# Nanobody variants against ribosome-binding factor A

Target, ribosome-binding factor A from Ilumatobacteraceae: MARGRNSGGHRYPRSARVGETLREIIAEELVRIDDERLEFVTVTGIDVDNELNRAHVYFDSLAGEEGDDEIIEALNDHRTRLQSSIGKQIRAKKTPILDFQADIALRSAERIDDILREDRQRRSES

Starting nanobody (numbered sequentially, not by an antibody scheme): QVQLQESGGGLVQPGGSLRLSCAASGFTFSDYFMVWVRQAPGEGREWVSSIGSKLGTPYYADSVKGRFTIARDNVKNTLYLLMDSLKSDDTAVYYCARPEKNSAHNISWGQGTQVTVSS

This is the structural model for those sequences.
């Protein structure tokens, strides 16, 4: 969460704030979806276009890279439910279309979660 | 309170085998997917394997596929990692972990068990 998440193309405070709100809504709804394919999935970020027409939802998982296609299929199967949850919580005239993809930039064997990193940073791990 | 207690680590020669166990308590074990993570000296944590809560579907890191087998026993509340064909690169502390559903951020960790592969 602390690693350079502010560096990706987010120039507008409003769109960055909307993106974080959407990420939280989707993350909360994923907890309620009873689909084993999604047990291992974490939404790591969202890029929303300025017109709220489309949102690019990035995920990571504990199923390895080979699990990505199955996860994308599962997320697409539940897209309407996720978009409905957004619509209920964001008072906008329309809900952005969700596009799901693996967070390739975050995909690393050395995740920072990680009191154990050599950079001497301490993080809450519990 | 969630408790995870690993055992079964030790010193083994290359090509050898070990079985790690993780005794779980303080939560409904059968409701949670479980993971093994390892950490070699001076390195970050590396995901090793995961197992689903309902169907028990296993997933493995490329570095261990074909050599390691994850299993769970929901009657005994125990997670297992069967390690075969061990290599020196497998030397690490192995942790049993229970992530919260849909969140890698909230992970409950065991204390770890040392595996050392050396001739």
């Amino acid at each position: 969460m602390a690693r350079g998440r502010n560096s990706g193309g987010h120039r507008y405070p409003r769109s960055a704030r909307v993106g974080e709100t959407l990420r939280e809504i989707i993350a909360e709804e994923l907890v309620r979806i009873d689909d084993e394919r999604l047990e291992f999935v974490t939404v790591t970020g969202i890029d929303v276009d300025n017109e709220l027409n489309r949102a690019h939802v990035y995920f990571d998982s504990l199923a390895g890279e080979e699990g990505d296609d199955e996860i994308i299929e599962a997320l697409n199967d539940h897209r309407t439910r996720l978009q409905s949850s957004i619509g209920k919580q964001i008072r906008a005239k329309k809900t952005p279309i969700l596009d799901f993809q693996a967070d390739i930039a975050l995909r690393s064997a050395e995740r920072i979660d990680d009191i154990l990193r050599e950079d001497r940073q301490r993080r809450s791990e519990s | 309170q969630v408790q995870l207690q690993e055992s079964g680590g030790g010193l083994v020669q290359p090509g050898g085998s070990l079985r790690l166990s993780c005794a779980a308590s303080g939560f409904t074990f059968s409701d949670y997917f479980m993971v093994w993570v390892r950490q070699a000296p001076g390195e970050g944590r590396e995901w090793v394997s995961s197992i689903g809560s309902k169907l028990g579907t296993p997933y493995y890191a490329d570095s261990v596929k074909g050599r390691f087998t994850i299993a769970r026993d929901n009657v005994k509340n125990t997670l297992y990692l069967l390690m075969d064909s061990l290599k020196s690169d497998d030397t690490a502390v192995y942790y049993c972990a229970r992530p919260e559903k849909n969140s890698a951020h909230n992970i409950s960790w065991g204390q770890g068990t040392q595996v050392t592969v050396s001739s």

All structures and outcomes here are computed predictions, untested by experiment.

## CDR2 and the surface around target F40

Problem 1. Is this binder improved by S50L, G52R and Y59V?

Solution. It appears not; predicted binding worsens. In the starting CDR2, S50 rests on target F40 and hydrogen-bonds to the target's L62 backbone, G52 grazes target E36, E39 and F40, and Y59 covers target F40 and A63. The variant cannot be placed reliably. Crowding at the two small positions or loss of the aromatic ring could be responsible.

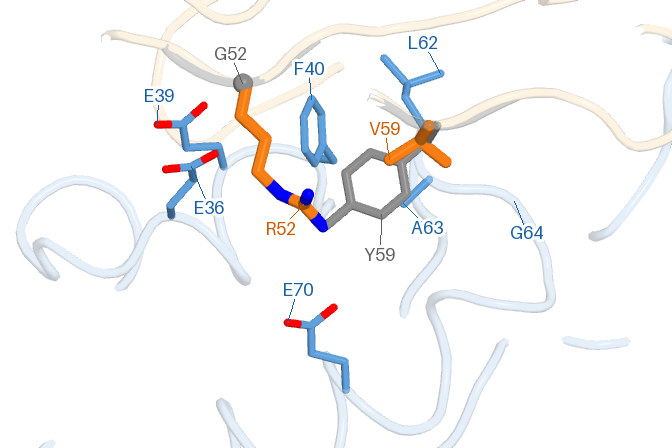
G52R and Y59V overlaid on the earlier pose near target E39, F40 and A63, with old side chains gray, new ones orange and target residues blue. These views use one predicted model apiece and draw its polar contacts as dashes; the text follows the consensus of the predictions, so the two can differ.

Problem 2. Should K54Q with Y59E and I107N be considered a gain-of-binding variant?

Solution. No, it is predicted to lose binding. Glutamine cannot keep binder K54's salt bridge to target D34, and glutamate replaces the ring against target F40 with a charge. I107, in CDR3, has no stable contact to lose. The new pose is uncertain, and no single change can be blamed.

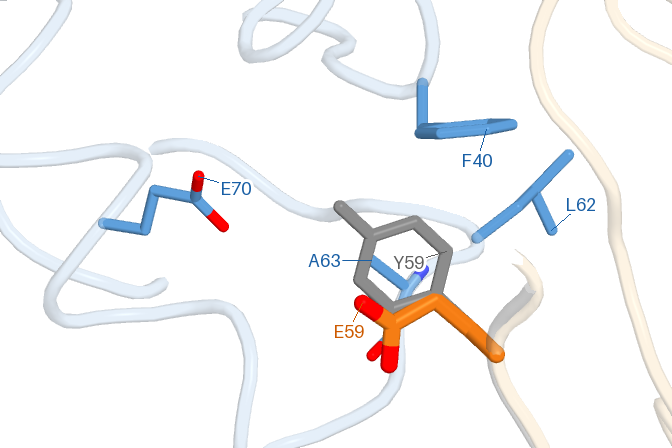
Y59E overlaid on the earlier pose near target F40, A63 and E70.

Problem 3. Can I order T57Q with Y59N and N106R without worrying about losing binding?

Solution. No, binding is expected to drop. Binder T57 hydrogen-bonds to target E36, while CDR3's N106 makes no lasting contact. No dependable pose emerges. Every round so far removes binder Y59, suggesting that its ring matters, though other changes always accompany its loss.

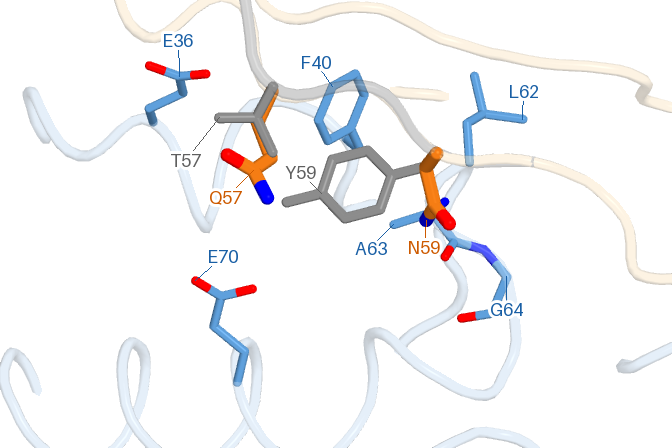
Y59N and T57Q overlaid on the earlier pose near target E36, F40 and A63.

## CDR3 and the CDR2 contact with target E36

Problem 4. Does the N102G variant gain or lose affinity for the target?

Solution. Neither; predicted affinity is about unchanged. CDR3's N102 leans on target V31, whereas glycine only brushes target V31, E39 and V41. The pose shifts and binder S50 loses its packing against target F40. The asparagine seems dispensable, but the change is not kept.

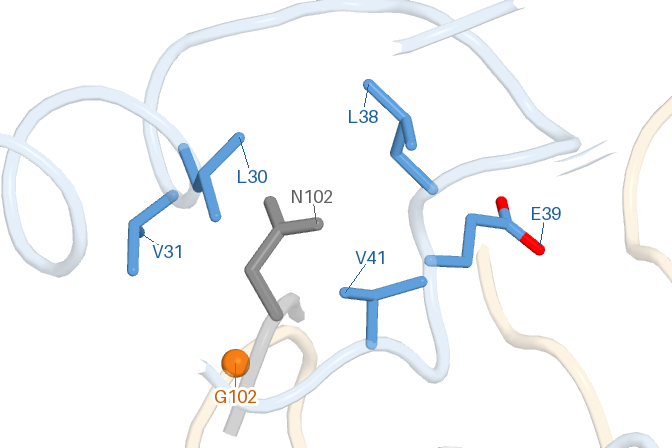
N102G beside target V31, E39 and V41.

Problem 5. Would swapping the best design so far for the L55R variant improve our hit?

Solution. No, it is predicted to be a lateral move. CDR2's L55 lies against target E36 and hydrogen-bonds to it through the binder backbone. Arginine could in principle pair with that glutamate, but the pose is too uncertain to tell. The starting design stays.

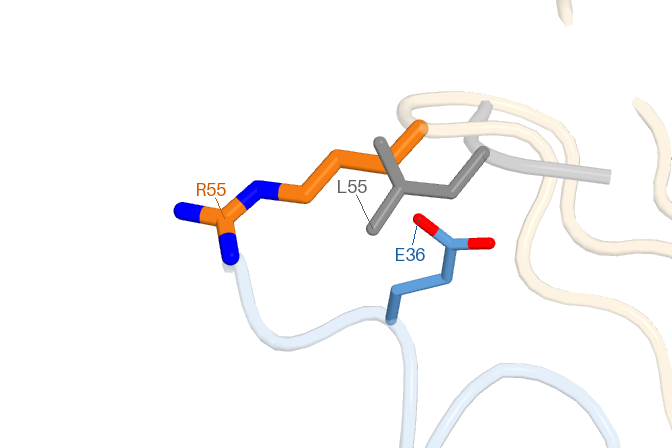
L55R beside target E36.

Problem 6. Is this binder improved by L55E, N102G and A104I?

Solution. It appears so; predicted binding improves, and all three changes carry forward. In CDR3, A104 scarcely reaches target T42, whereas the larger, hydrophobic isoleucine sits against target T42 and L62. The pose shifts, bringing binder V35 onto target L62 too. Meanwhile, binder G102 only skims target V31, E55 lacks leucine's hold on target E36, and binder K54 loses its salt bridge to target D34. The added packing may outweigh these losses.

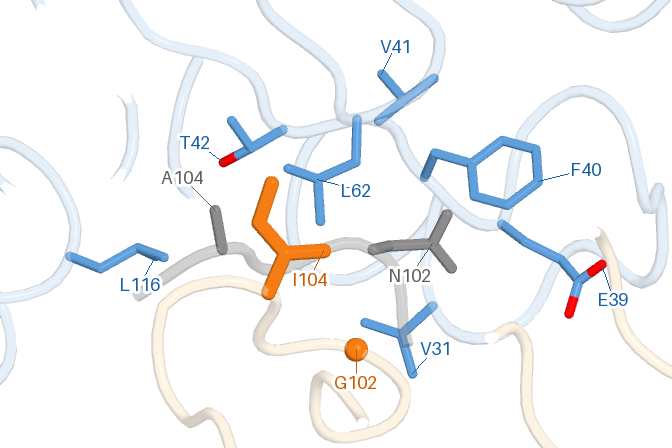
A104I and N102G near target V31, T42 and L62.

Problem 7. Should E55L be considered a gain-of-binding variant?

Solution. Yes, it gains predicted binding and is kept. The restored leucine recovers the packing and backbone hydrogen bond with target E36, whose negative charge may repel glutamate. Binder G102 also gains a backbone hydrogen bond to target T42. Only N102G and A104I now differ from the start, and since N102G alone is neutral, A104I probably supplies the advantage, at least alongside glycine.

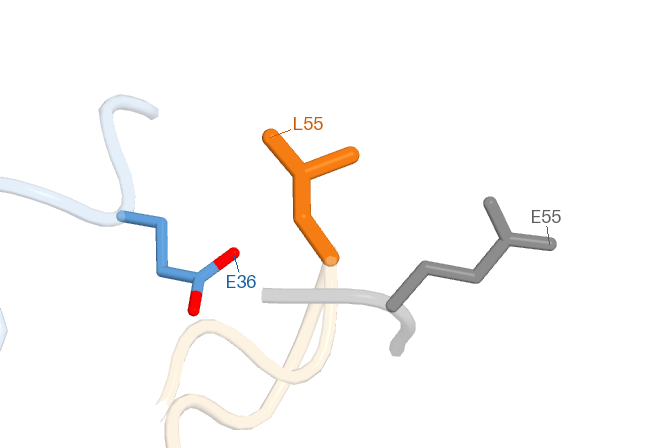
E55L beside target E36.

## CDR3 between target L62 and V31

Problem 8. Can I order T57S with P99R and S108V without worrying about losing binding?

Solution. No, predicted binding drops sharply. Binder T57 hydrogen-bonds to target E36, CDR3's P99 presses on target L62, and binder S108 has no consistent partner. The variant has no trustworthy pose. A long, charged arginine may fit poorly where compact proline meets leucine, but this round does not isolate it.

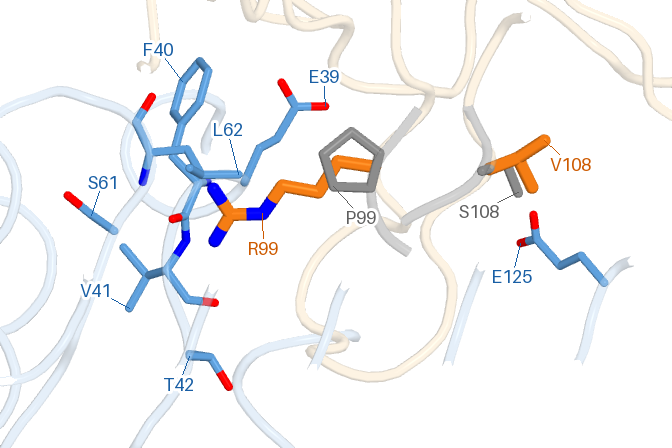
P99R and S108V overlaid on the earlier pose, with target F40, T42 and L62.

Problem 9. Does the I104Y variant gain or lose affinity for the target?

Solution. It loses predicted affinity. In the best design so far, I104 nestles among target F40, V41, T42, S61 and L62. Tyrosine reaches target I115 but gives up F40 and V41. This spot seems to suit a branched aliphatic side chain better than a long ring, so isoleucine stays.

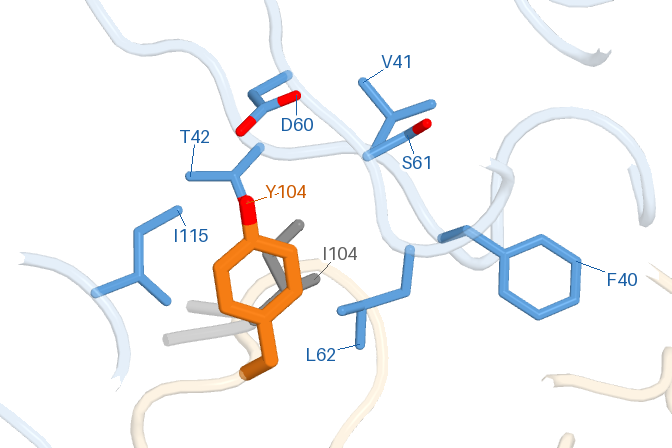
I104Y among target F40, V41, T42, L62 and I115.

Problem 10. Would swapping the best design so far for the K101N variant improve our hit?

Solution. No, it is a large predicted setback. CDR3's K101 makes only glancing contact with target V31, and the variant cannot be placed with confidence, so the contacts do not explain the loss. Removing positive charge near an acidic surface is one possible cause.

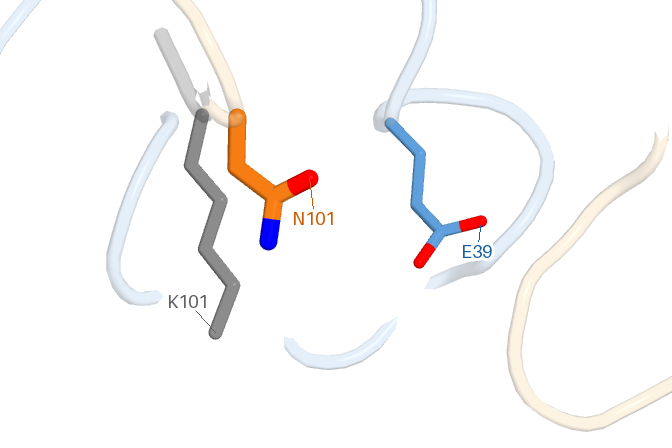
K101N overlaid on the earlier pose near target E39.

## CDR2, CDR1 and their CDR3 neighbors

Problem 11. Is this binder improved by P58T?

Solution. It appears so; computed binding improves, and the change is kept. Neither proline nor threonine at this CDR2 position touches the target consistently, but binder S53 gains a backbone hydrogen bond to target E36. The effect is probably indirect: removing proline's constraint may let the loop settle differently.

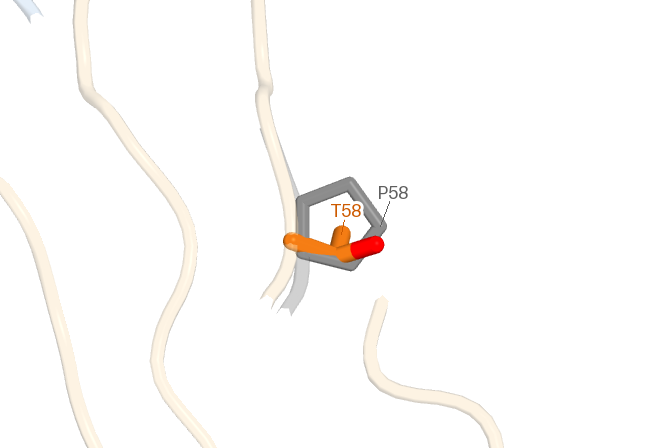
P58T, with no target residue close enough to be drawn.

Problem 12. Should F33N with S53Y and Y59E be considered a gain-of-binding variant?

Solution. No, it is predicted to lose a great deal of binding. CDR1's F33 spans target E39, F40 and L62, while binder Y59 covers target F40, A63, E66 and G67 and hydrogen-bonds to E70. Their replacements retain only target F40. S53Y trades hydrogen bonds to target E36 and E39 for a faint touch on E39.

The pose shifts, giving binder K54 and L55 new contacts, but binder W47 leaves target G64 and binder S50 loses its hydrogen bond to target L62. The new contacts apparently cannot compensate.

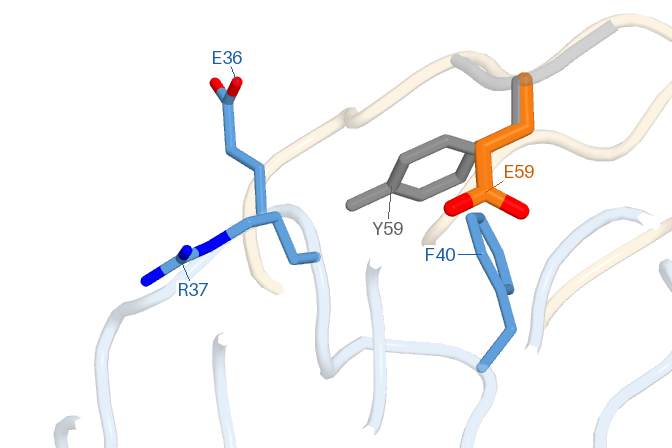
Y59E near target E36, R37 and F40, with the old binder overlaid on the new pose.

Problem 13. Can I order F33M with I51M and K54I without worrying about losing binding?

Solution. No, binding is expected to fall steeply. In the best design so far, K54 forms salt bridges with target D34 and E39, which isoleucine cannot make. F33M removes the ring against target E39, F40 and L62, while binder I51 hardly meets target F40. Without a reliable pose, lost charge pairing is only one candidate explanation.

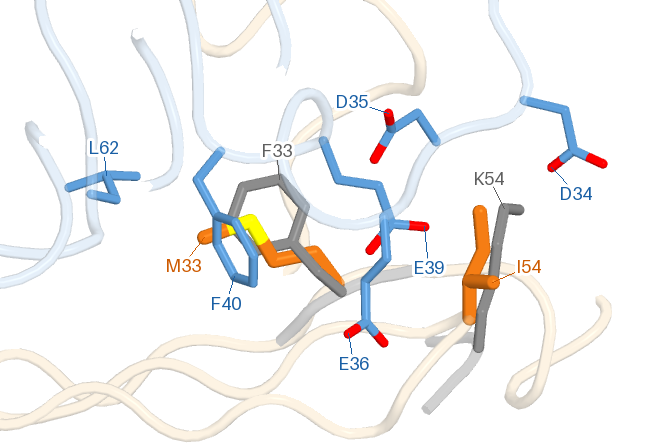
K54I and F33M overlaid on the earlier pose near target D34, E39 and F40.

Problem 14. Does the variant with V35W, Y59R and H105N gain or lose affinity?

Solution. It loses heavily in predicted affinity. CDR1's V35 fits against target L62, where tryptophan may be too bulky. Arginine replaces the binder ring over target F40 and A63, and CDR3's H105 has only marginal contact with target D60 and E110. The pose is unresolved, and the effects cannot be separated.

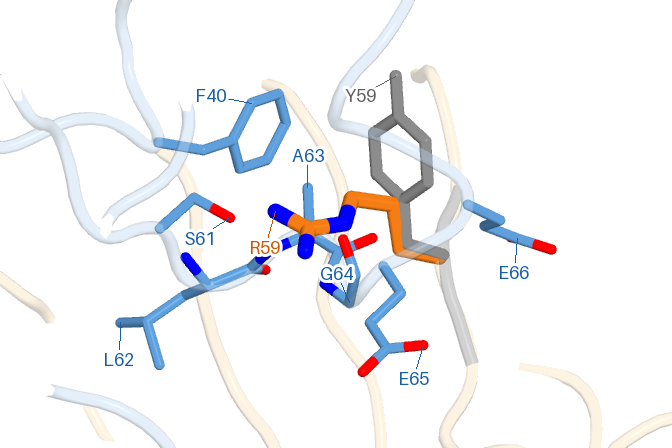
Y59R overlaid on the earlier pose near target F40, A63 and E66.

Problem 15. Would swapping the best design so far for the variant with F33G, T57S and G102Y improve our hit?

Solution. Yes, it is a predicted improvement, and all three changes are kept. Binder Y102 retains glycine's backbone hydrogen bond to target T42 and settles against target L30, V31, D34, L38 and E39. It also hydrogen-bonds to target D34 and the D35 backbone, and pairs backbone to backbone with target E39.

Binder G33 exchanges ring packing for a backbone hydrogen bond to target E39, and binder S57 lets go of target E36. As the pose shifts, binder V35 and P99 reach target F40, while binder K54 loses target D34 and binder S53 loses its bond to target E36. Removing F33 from the binder may make room for the tyrosine, but the credit belongs to the combination.

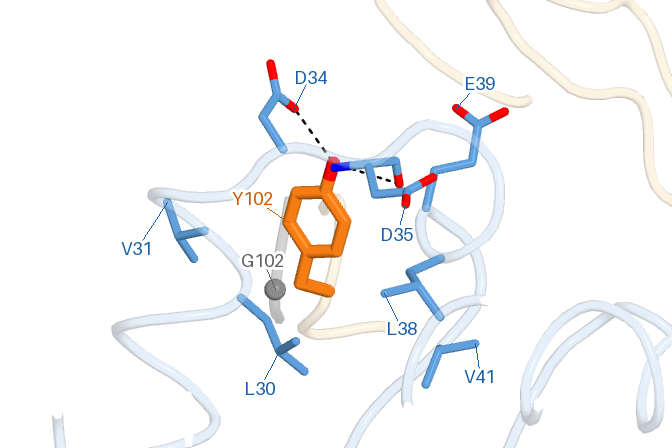
G102Y among target L30, V31, D34, L38 and E39.

## What this target wants from a binder

The best design overall comes from round 15. It carries F33G, T57S, P58T, N102Y and A104I relative to the start, with far better predicted binding and a confidently modelled interface.

Final sequence: QVQLQESGGGLVQPGGSLRLSCAASGFTFSDYGMVWVRQAPGEGREWVSSIGSKLGSTYYADSVKGRFTIARDNVKNTLYLLMDSLKSDDTAVYYCARPEKYSIHNISWGQGTQVTVSS

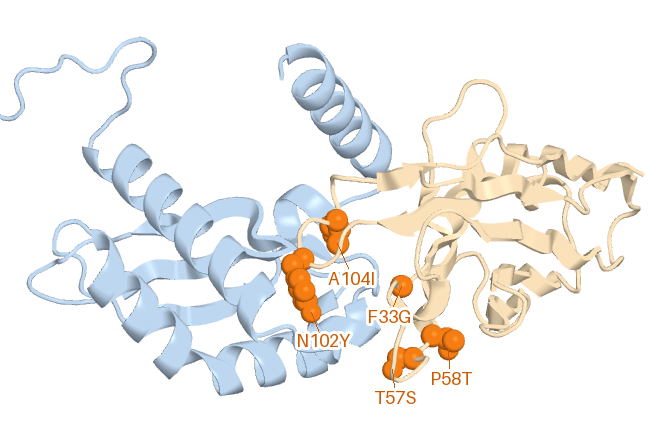
The whole final complex, with the target pale blue, the binder pale orange and side chains that differ from the start as orange spheres.

The predictions favor close, largely hydrophobic cover over target F40 and L62, supplied by binder V35, W47, S50, Y59, P99 and I104. At binder position 104, isoleucine fares better than alanine or tyrosine. Tyrosine suits position 102, at least alongside G33 and S57, offering a ring for target L30, V31 and L38 and hydrogen bonding near D34.

Along the target's acidic residues, the predictions favor binder L55 against E36, a small polar S53 bonding to E39, and K101, which ends up salt-bridged to target D34. Threonine is preferred to proline at binder position 58, despite making no steady contact.

They argue against glutamate at binder position 55 and asparagine at 101. More tentatively, since these changes come only in groups, they discourage replacing binder Y59 or K54, or putting bulky side chains at 35, 50, 52, 53 or 99.